# Mutating a minibinder against a MerR family regulator

Our target is a MerR family transcriptional regulator from Burkholderiales, possibly just one domain of it.

Target sequence: MSTHFYTPPDVLEAQALSLEELARACRMDSHWVIERVSTGILQCDAGCDAQNLSAHTSWRFSTHTVIRARRIADLERIFDADPQLAALTADLMEEVRQLRKQIKA

Starting binder: NKYSKKEPLNEFKEAIDELKEYIEEYKDSKSPKDKKIYKRLQKLKNLAKLIYEYFLKKAKNDDGEDDDFPFSKSKFKEDDLEDYVKKYKQ

Folding the sequences together gives this model.
């Protein structure tokens, strides 16, 4: 276990979240998460080798995926956004963050 | 904290304003490194603005009121949205 000095306030940094924990963090159903993983919008970081939807109980999601998923869920909820557009928006915000770091380097 | 429907738009708008600020700082860059950053800043700002305007229109009215907005359901720009997704990711 380690602590990150990254700018996020107090994002968990220990272990990946389970499917149900991620769904709760996004205020979505587990089904929502399963669909977004199946379409590639979210990536399962561990436990996804099971090859089956019924094996999704072993899925684990990193802190980066949690932050990304919460942003996508908010966009879908508030704006009724198409999931692909919400994912693109999340990609964009992640790129802005990376570029900000590059600018100060 | 005000549960405003525009809270996510404000965050997005702030990111766009930040990109514009960096673009102005890098506009006069001379080094190849800084010019590369300038080009990437411009690409990000352009994409962010298209997405922002789409969400802004959707929050106000999505019943086909603004047909001129290229990002809404215009045949031209709607097809380009998927191309932007692939192009942006490279």

All the structures and binding outcomes here are predicted by a model, and none is measured.

## Glu11→Phe and Lys89→Arg

We begin with two binder mutations. Glu11, which grazes the target's Arg71, becomes phenylalanine, and Lys89, salt-bridged to the target's Asp91, becomes arginine. Predicted affinity is lower. Phe11 reaches target Met93 and Val96, but Arg89 finds no lasting partner, the binder shifts, and contacts with target Ile78 and Phe79 are lost. Either mutation could be responsible, and we keep neither.

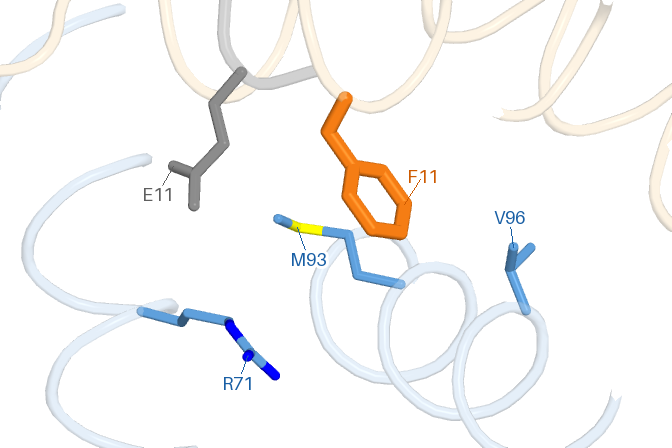
Glu11→Phe near Arg71, Met93 and Val96, with the old side chain gray, the new one orange and target residues blue. Dashes in these pictures mark polar contacts in a single prediction; the text goes by what most predictions agree on, which may be fewer bonds.

## Arg40→Glu

On the binder's second helix, Arg40 forms a salt bridge with the target's Glu95. Reverse its charge, and computed binding goes down. The bridge disappears, and an acid facing another acid probably adds repulsion. Arginine stays.

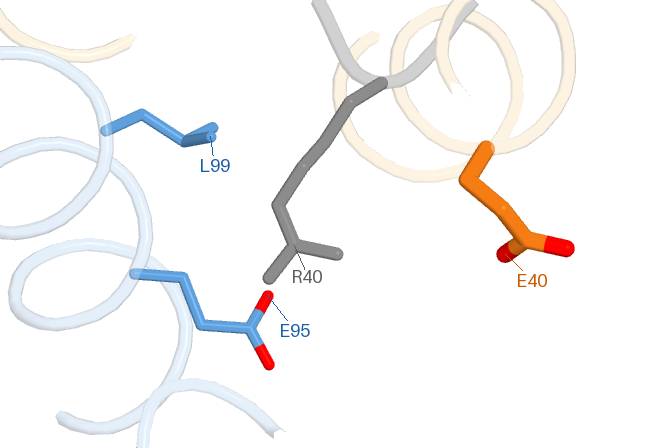
Arg40→Glu beside the target's Glu95 and Leu99.

## Leu19→Met

Leu19, on the binder's first helix, rests against target Val96. With methionine there, the modelled interface deteriorates. Met19 still meets Val96, but neighboring binder residues lose touch with target Leu92 and Met93. Perhaps branched leucine seats the helices better, so we retain it.

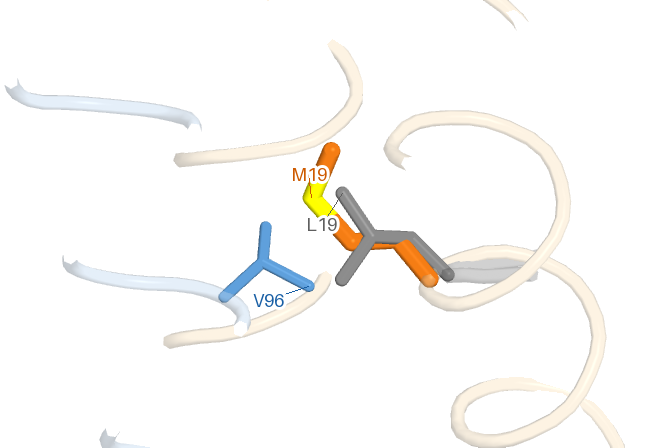
Leu19→Met against the target's Val96.

## Ala15→Lys

A turn away, the binder's small Ala15 lies against target Met93. The lysine variant is predicted to bind much more weakly, and the model cannot place it reliably. A long, charged side chain probably has no room on this greasy surface. We set it aside.

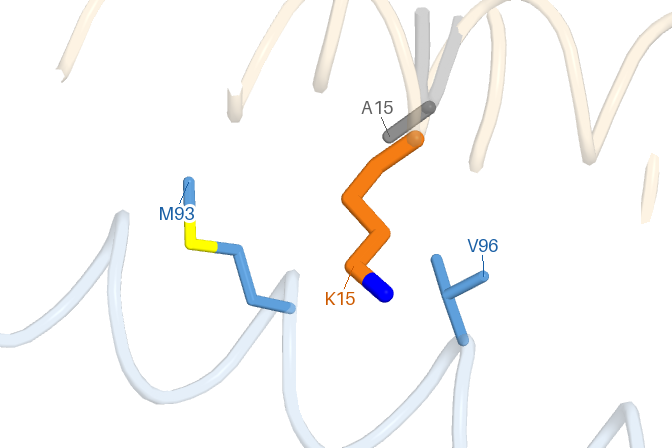
Ala15→Lys near the target's Met93 and Val96.

## Leu41→Phe

What about phenylalanine for binder Leu41, which touches target Leu99 and Ile103? Computed binding drops sharply, with no dependable arrangement of the two chains. Both side chains are hydrophobic, so the ring's bulk is the likely problem. Leucine remains.

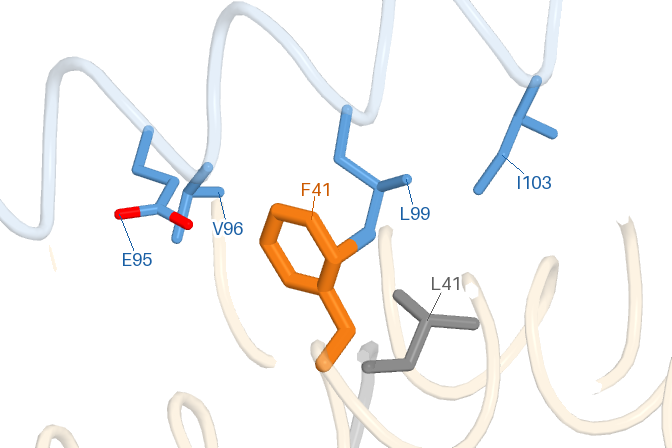
Leu41→Phe among the target's Glu95, Val96, Leu99 and Ile103.

## Glu11→Asn

We return to binder Glu11 and its faint contact with target Arg71, this time substituting asparagine alone. Predicted affinity is far lower. Asn11 holds nothing on the target, and binder Ala15 leaves Met93. Both replacements here remove a negative charge near Arg71, which may matter, though the contacts hardly explain so large a loss. We keep glutamate.

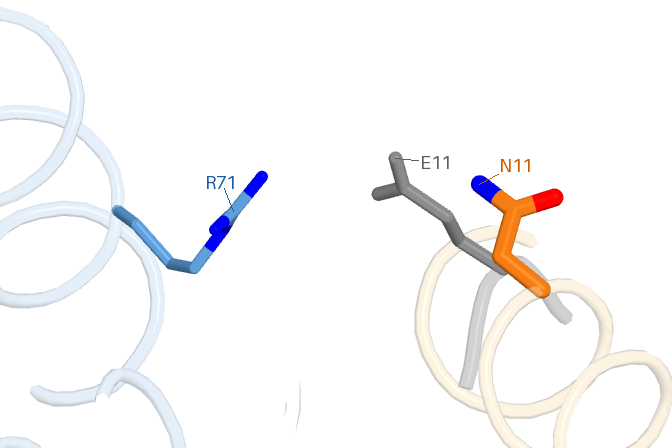
Glu11→Asn near the target's Arg71.

## Leu9→Ile

Binder Leu9 leans on the target's Phe79. Swap in its isomer, isoleucine, and the design is predicted to bind more weakly. The same contact persists, so the cause is unclear, although isoleucine is generally less comfortable in a helix. The running best is unchanged.

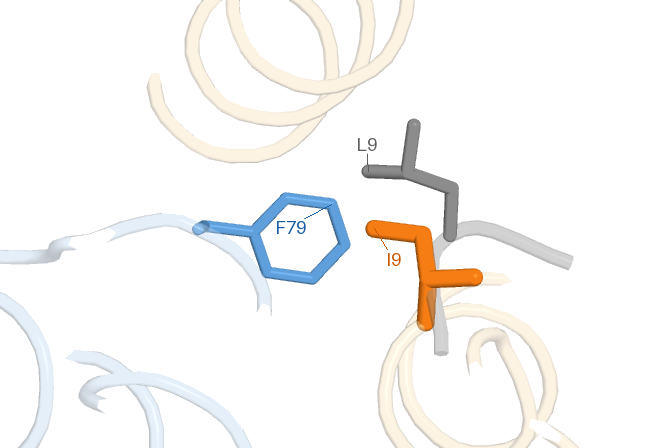
Leu9→Ile next to the target's Phe79.

## Phe55→Asn

Phe55, on the binder's second helix, nestles among target Leu75, Phe79, Ala81 and Leu85. With asparagine, the modelled interface deteriorates severely, and no trustworthy complex emerges. A small polar group presumably leaves this hydrophobic pocket unfilled. We discard it.

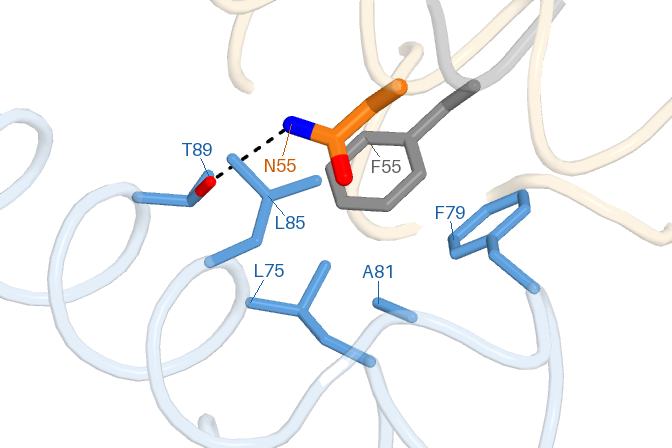
Phe55→Asn amid the target's Leu75, Phe79, Ala81, Leu85 and Thr89.

## Val85→Leu

On the binder's third helix, Val85 touches target Leu88, and we enlarge it to leucine. Computed binding is about the same. The new side chain still meets Leu88, suggesting room for either size, and a few added contacts elsewhere bring no clear benefit. We stay with valine.

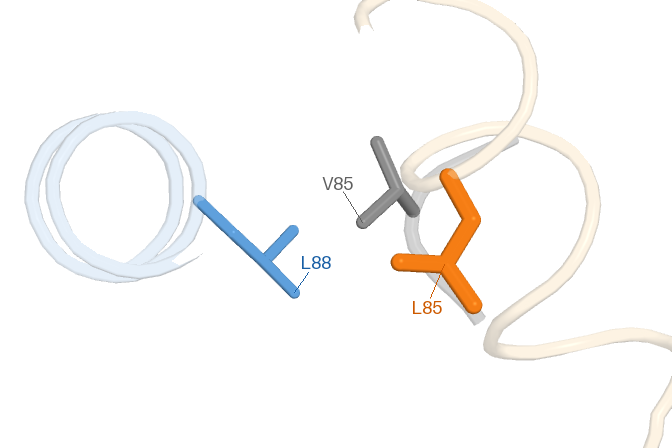
Val85→Leu facing the target's Leu88.

## Ile37→His and Lys58→Met

This step changes both ends of the binder's second helix. Ile37, against target Ile103, becomes histidine, and Lys58, brushing target Phe79 and Asp80, becomes methionine. Predicted affinity is much lower, and the binder's placement is uncertain. Histidine may be too polar for its site, or the lysine's charge may be missed. We cannot separate the two, and drop both.

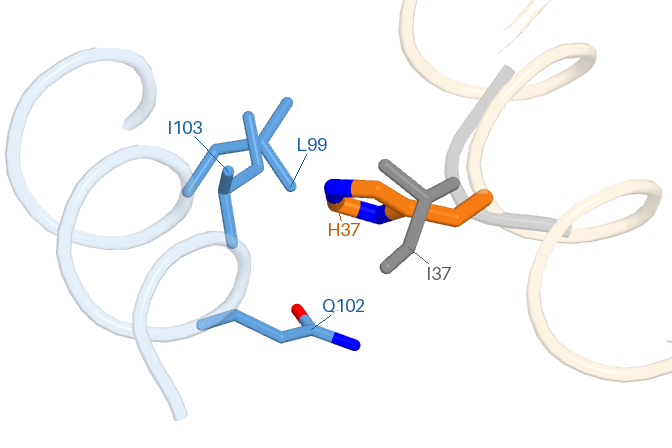
Ile37→His near the target's Leu99, Gln102 and Ile103, with the variant overlaid on the earlier design's pose.

## Ile37→Leu

Now binder Ile37, that neighbor of target Ile103, becomes leucine on its own. This design is predicted to bind more tightly. Leu37 keeps the contact, while binder Ala15 gains target Val96 and binder Ala48 loses target Leu92. That trade explains little, but leucine may suit the helix better while staying hydrophobic. This is our new running best.

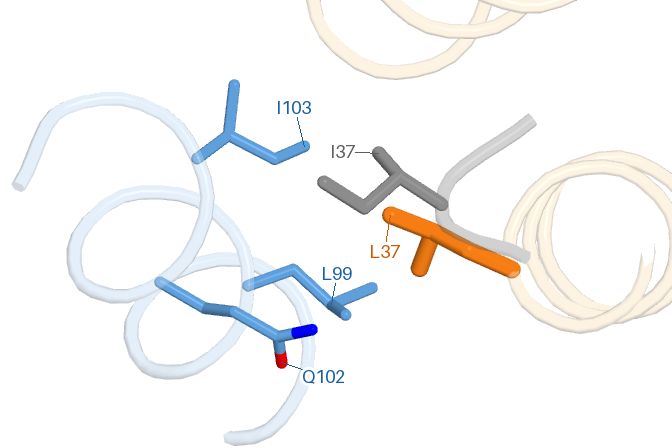
Ile37→Leu near the target's Leu99, Gln102 and Ile103.

## Leu19→Met, with Leu37 in place

In this new background, we again put methionine at binder position 19, where leucine touches target Val96. Computed binding goes down steeply. Met19 keeps that contact, while others rearrange: binder Ile51, for instance, trades target Leu85 for Thr89. The size of the loss is unexplained, but both backgrounds favor leucine, which stays.

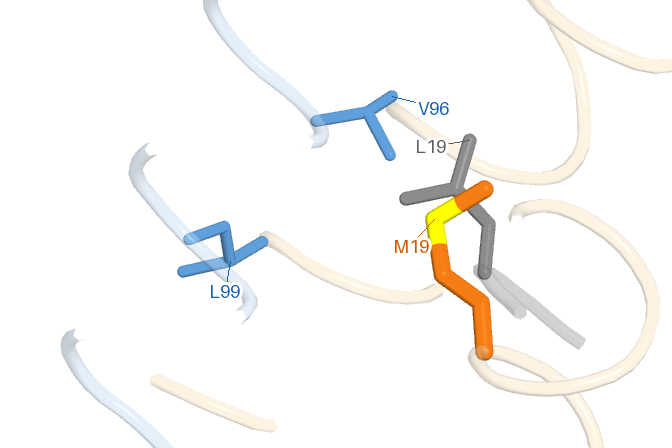
Leu19→Met beside the target's Val96 and Leu99.

## Lys6→Glu and Leu19→Gln

Binder Lys6, with no regular target partner, becomes glutamate, while Leu19, on target Val96, becomes glutamine. The variant is predicted to bind far more weakly and has no reliable bound structure. Given methionine's results, losing leucine is the natural suspect, although Glu6 is never tested alone. Neither goes forward.

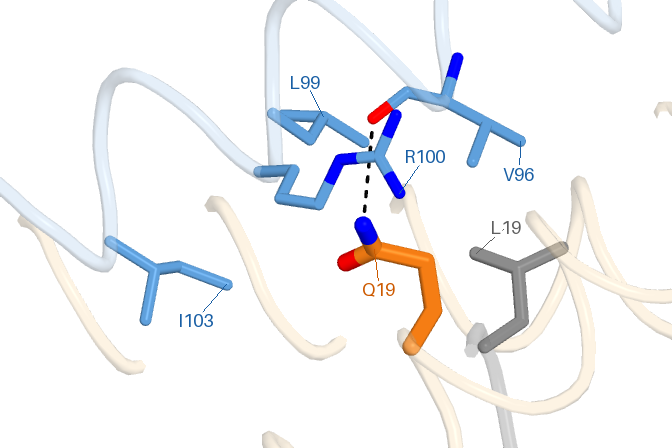
Leu19→Gln near the target's Val96, Leu99, Arg100 and Ile103.

## Lys5→Gln

Near the binder's N-terminus, Lys5 lies along target Ile78. Glutamine leaves predicted affinity essentially unchanged. It only skims Ile78 and Phe79, which suggests that the lysine's charge and close contact contribute little here. We carry on with lysine.

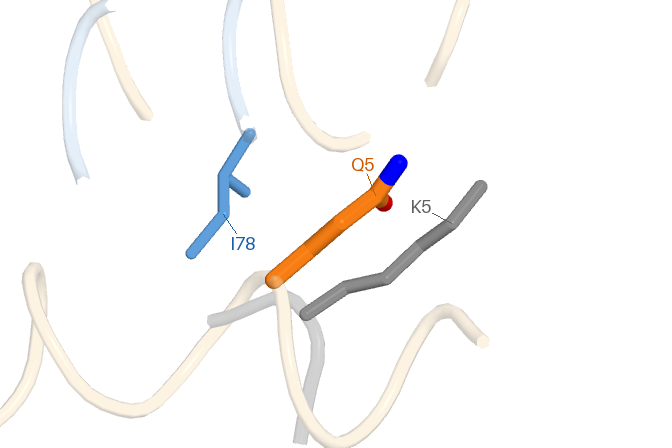
Lys5→Gln by the target's Ile78.

## Ser74→Lys and Tyr88→His

Next, the binder's Ser74, in a loop with no stable target contact, becomes lysine, and its Tyr88, touching target Leu88 and Leu92, becomes histidine. Computed binding holds roughly level. Neither new residue engages the target, so the tyrosine's contacts may be dispensable, unless the mutations offset each other. The running best stands.

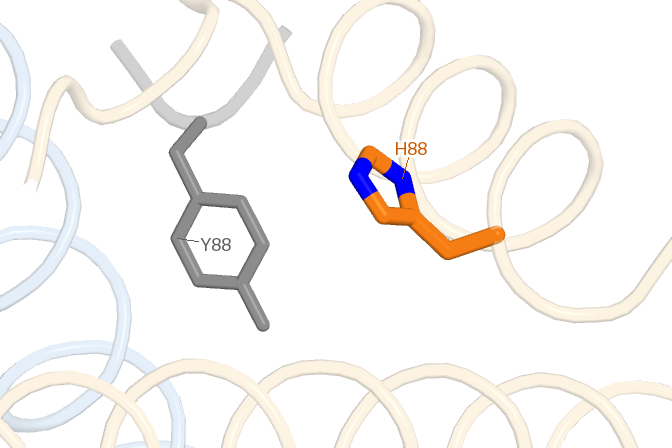
Tyr88→His, with the old binder overlaid on the new pose and no target residue close enough to draw.

## Pro8→Tyr and Phe55→Tyr

Here we introduce two tyrosines into the binder. One replaces Pro8, which touches target Ile78. The other replaces Phe55, surrounded by target Leu75, Phe79, Ala81, Leu85 and Thr89. The modelled interface improves.

Tyr8 spreads across target Asp74, Leu75, Ile78 and Phe79, and hydrogen-bonds to Asp74. Tyr55 keeps its pocket, apart from Leu85, and hydrogen-bonds to Thr89. Each ring plausibly covers hydrophobic surface while its hydroxyl finds a polar partner. We cannot divide the credit, and both join Leu37 in the running best.

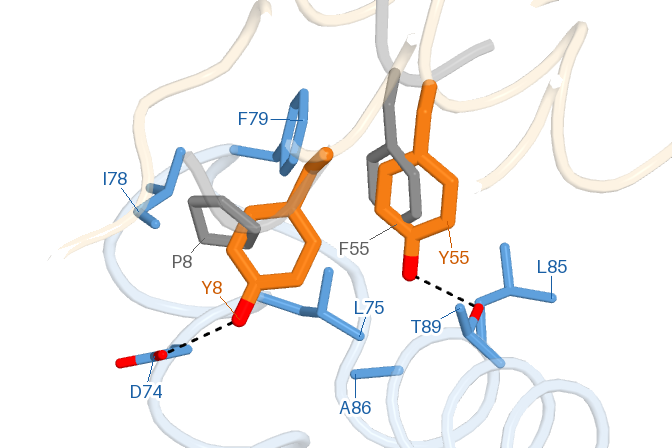
Pro8→Tyr and Phe55→Tyr around the target's Asp74, Leu75, Ile78, Phe79, Leu85, Ala86 and Thr89.

## Lys5→Tyr

Binder Lys5 now touches both Ile78 and Phe79 on the target. Make it tyrosine too, and predicted affinity is lower. Tyr5 keeps only Phe79, binder Tyr55 loses target Leu75, and binder Tyr54 loses its hydrogen bond to the backbone of target Asp82. Since slender glutamine was tolerated earlier, a ring may crowd this corner. Lysine stays.

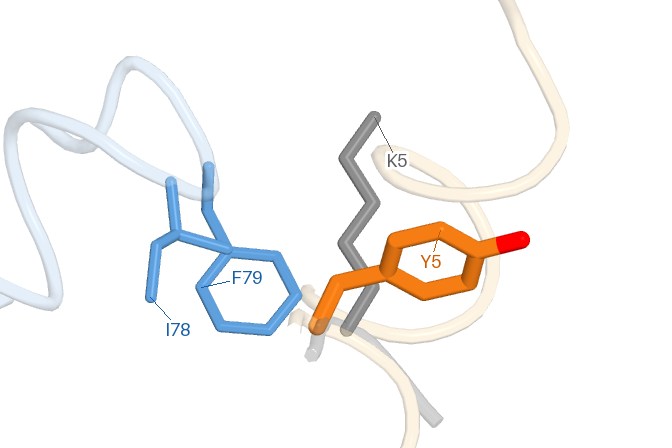
Lys5→Tyr beside the target's Ile78 and Phe79.

## Phe12→Glu and Leu81→Phe

The binder's Phe12, resting on target Thr89 and Met93, becomes glutamate. Its Leu81, against target Gln84, Leu85 and Leu88, becomes phenylalanine. Computed binding goes down a long way. Glu12 scarcely reaches Thr89, Phe81 has no steady partner, and other third-helix contacts lapse. Losing hydrophobic packing at either site could explain it, and we take neither mutation.

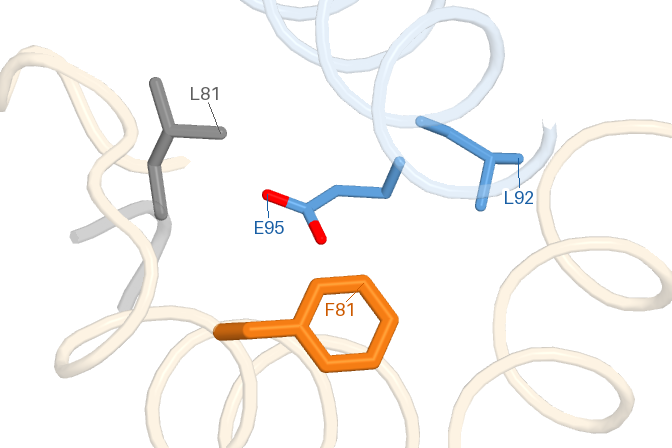
Leu81→Phe with the target's Leu92 and Glu95, the old binder overlaid on the new pose.

## Tyr26→Asp and Tyr55→Val

Binder Tyr26, against target Ile103, becomes aspartate. Binder Tyr55, which fills the pocket by target Phe79 and hydrogen-bonds to Thr89, becomes valine. The modelled interface deteriorates badly, leaving no convincing complex. Valine probably underfills the pocket, as asparagine seemed to, though an acid beside Ile103 could also hurt. Both tyrosines stay.

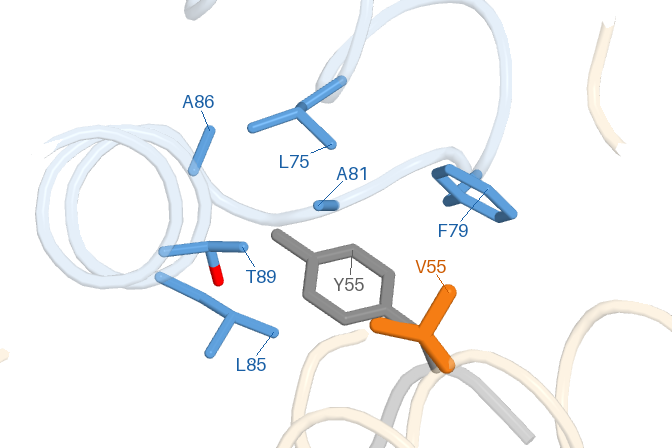
Tyr55→Val amid the target's Leu75, Phe79, Ala81, Leu85, Ala86 and Thr89.

## The resulting design

The overall best carries Pro8→Tyr, Ile37→Leu and Phe55→Tyr. It is predicted to bind much more tightly than the starting binder, and the model is confident of its interface.

Final binder: NKYSKKEYLNEFKEAIDELKEYIEEYKDSKSPKDKKLYKRLQKLKNLAKLIYEYYLKKAKNDDGEDDDFPFSKSKFKEDDLEDYVKKYKQ

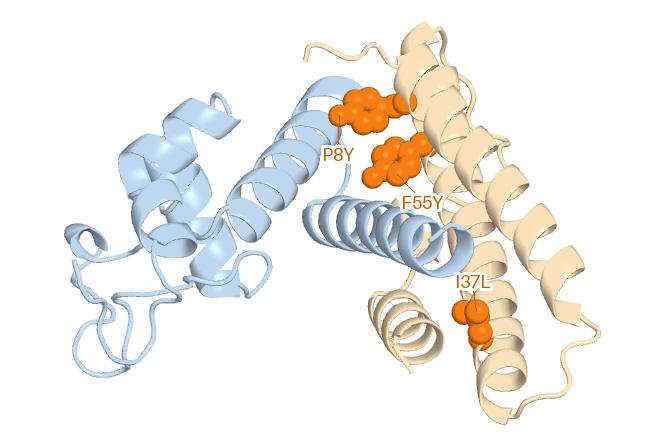
The final complex, with the target pale blue, the binder pale orange and side chains that differ from the start as orange spheres.

## What this target wants

The predictions favor hydrophobic coverage along the target's helices, from Leu75 to Ile103. Around target Phe79, they favor an aromatic ring at binder position 55 and leucine at 9. Tyrosines at 8 and 55 do best, tested as a pair, with hydrogen bonds to target Asp74 and Thr89.

Further along, the favored binder keeps Phe12 on target Met93, and small Ala15 and branched Leu19 on Val96. Its Leu44, Ile51 and Leu81 cover the stretch from target Leu85 to Leu92, and its Tyr22 and Tyr26 meet Ile103. Leucine is also preferred at binder positions 37 and 41, although neither holds a steady target contact in the final model.

At the edges, the models favor complementary charges, most clearly binder Arg40 opposite target Glu95. Binder Glu18 and Lys89 pair with target Arg100 and Asp91, and Glu11 also appears worth keeping. Binder positions 85 and perhaps 88 look more forgiving.

What the predictions discourage on the binder is polar or charged side chains at the hydrophobic contacts, small residues at 55, an acid at 40, methionine at 19, and bulky rings at 5 or 41.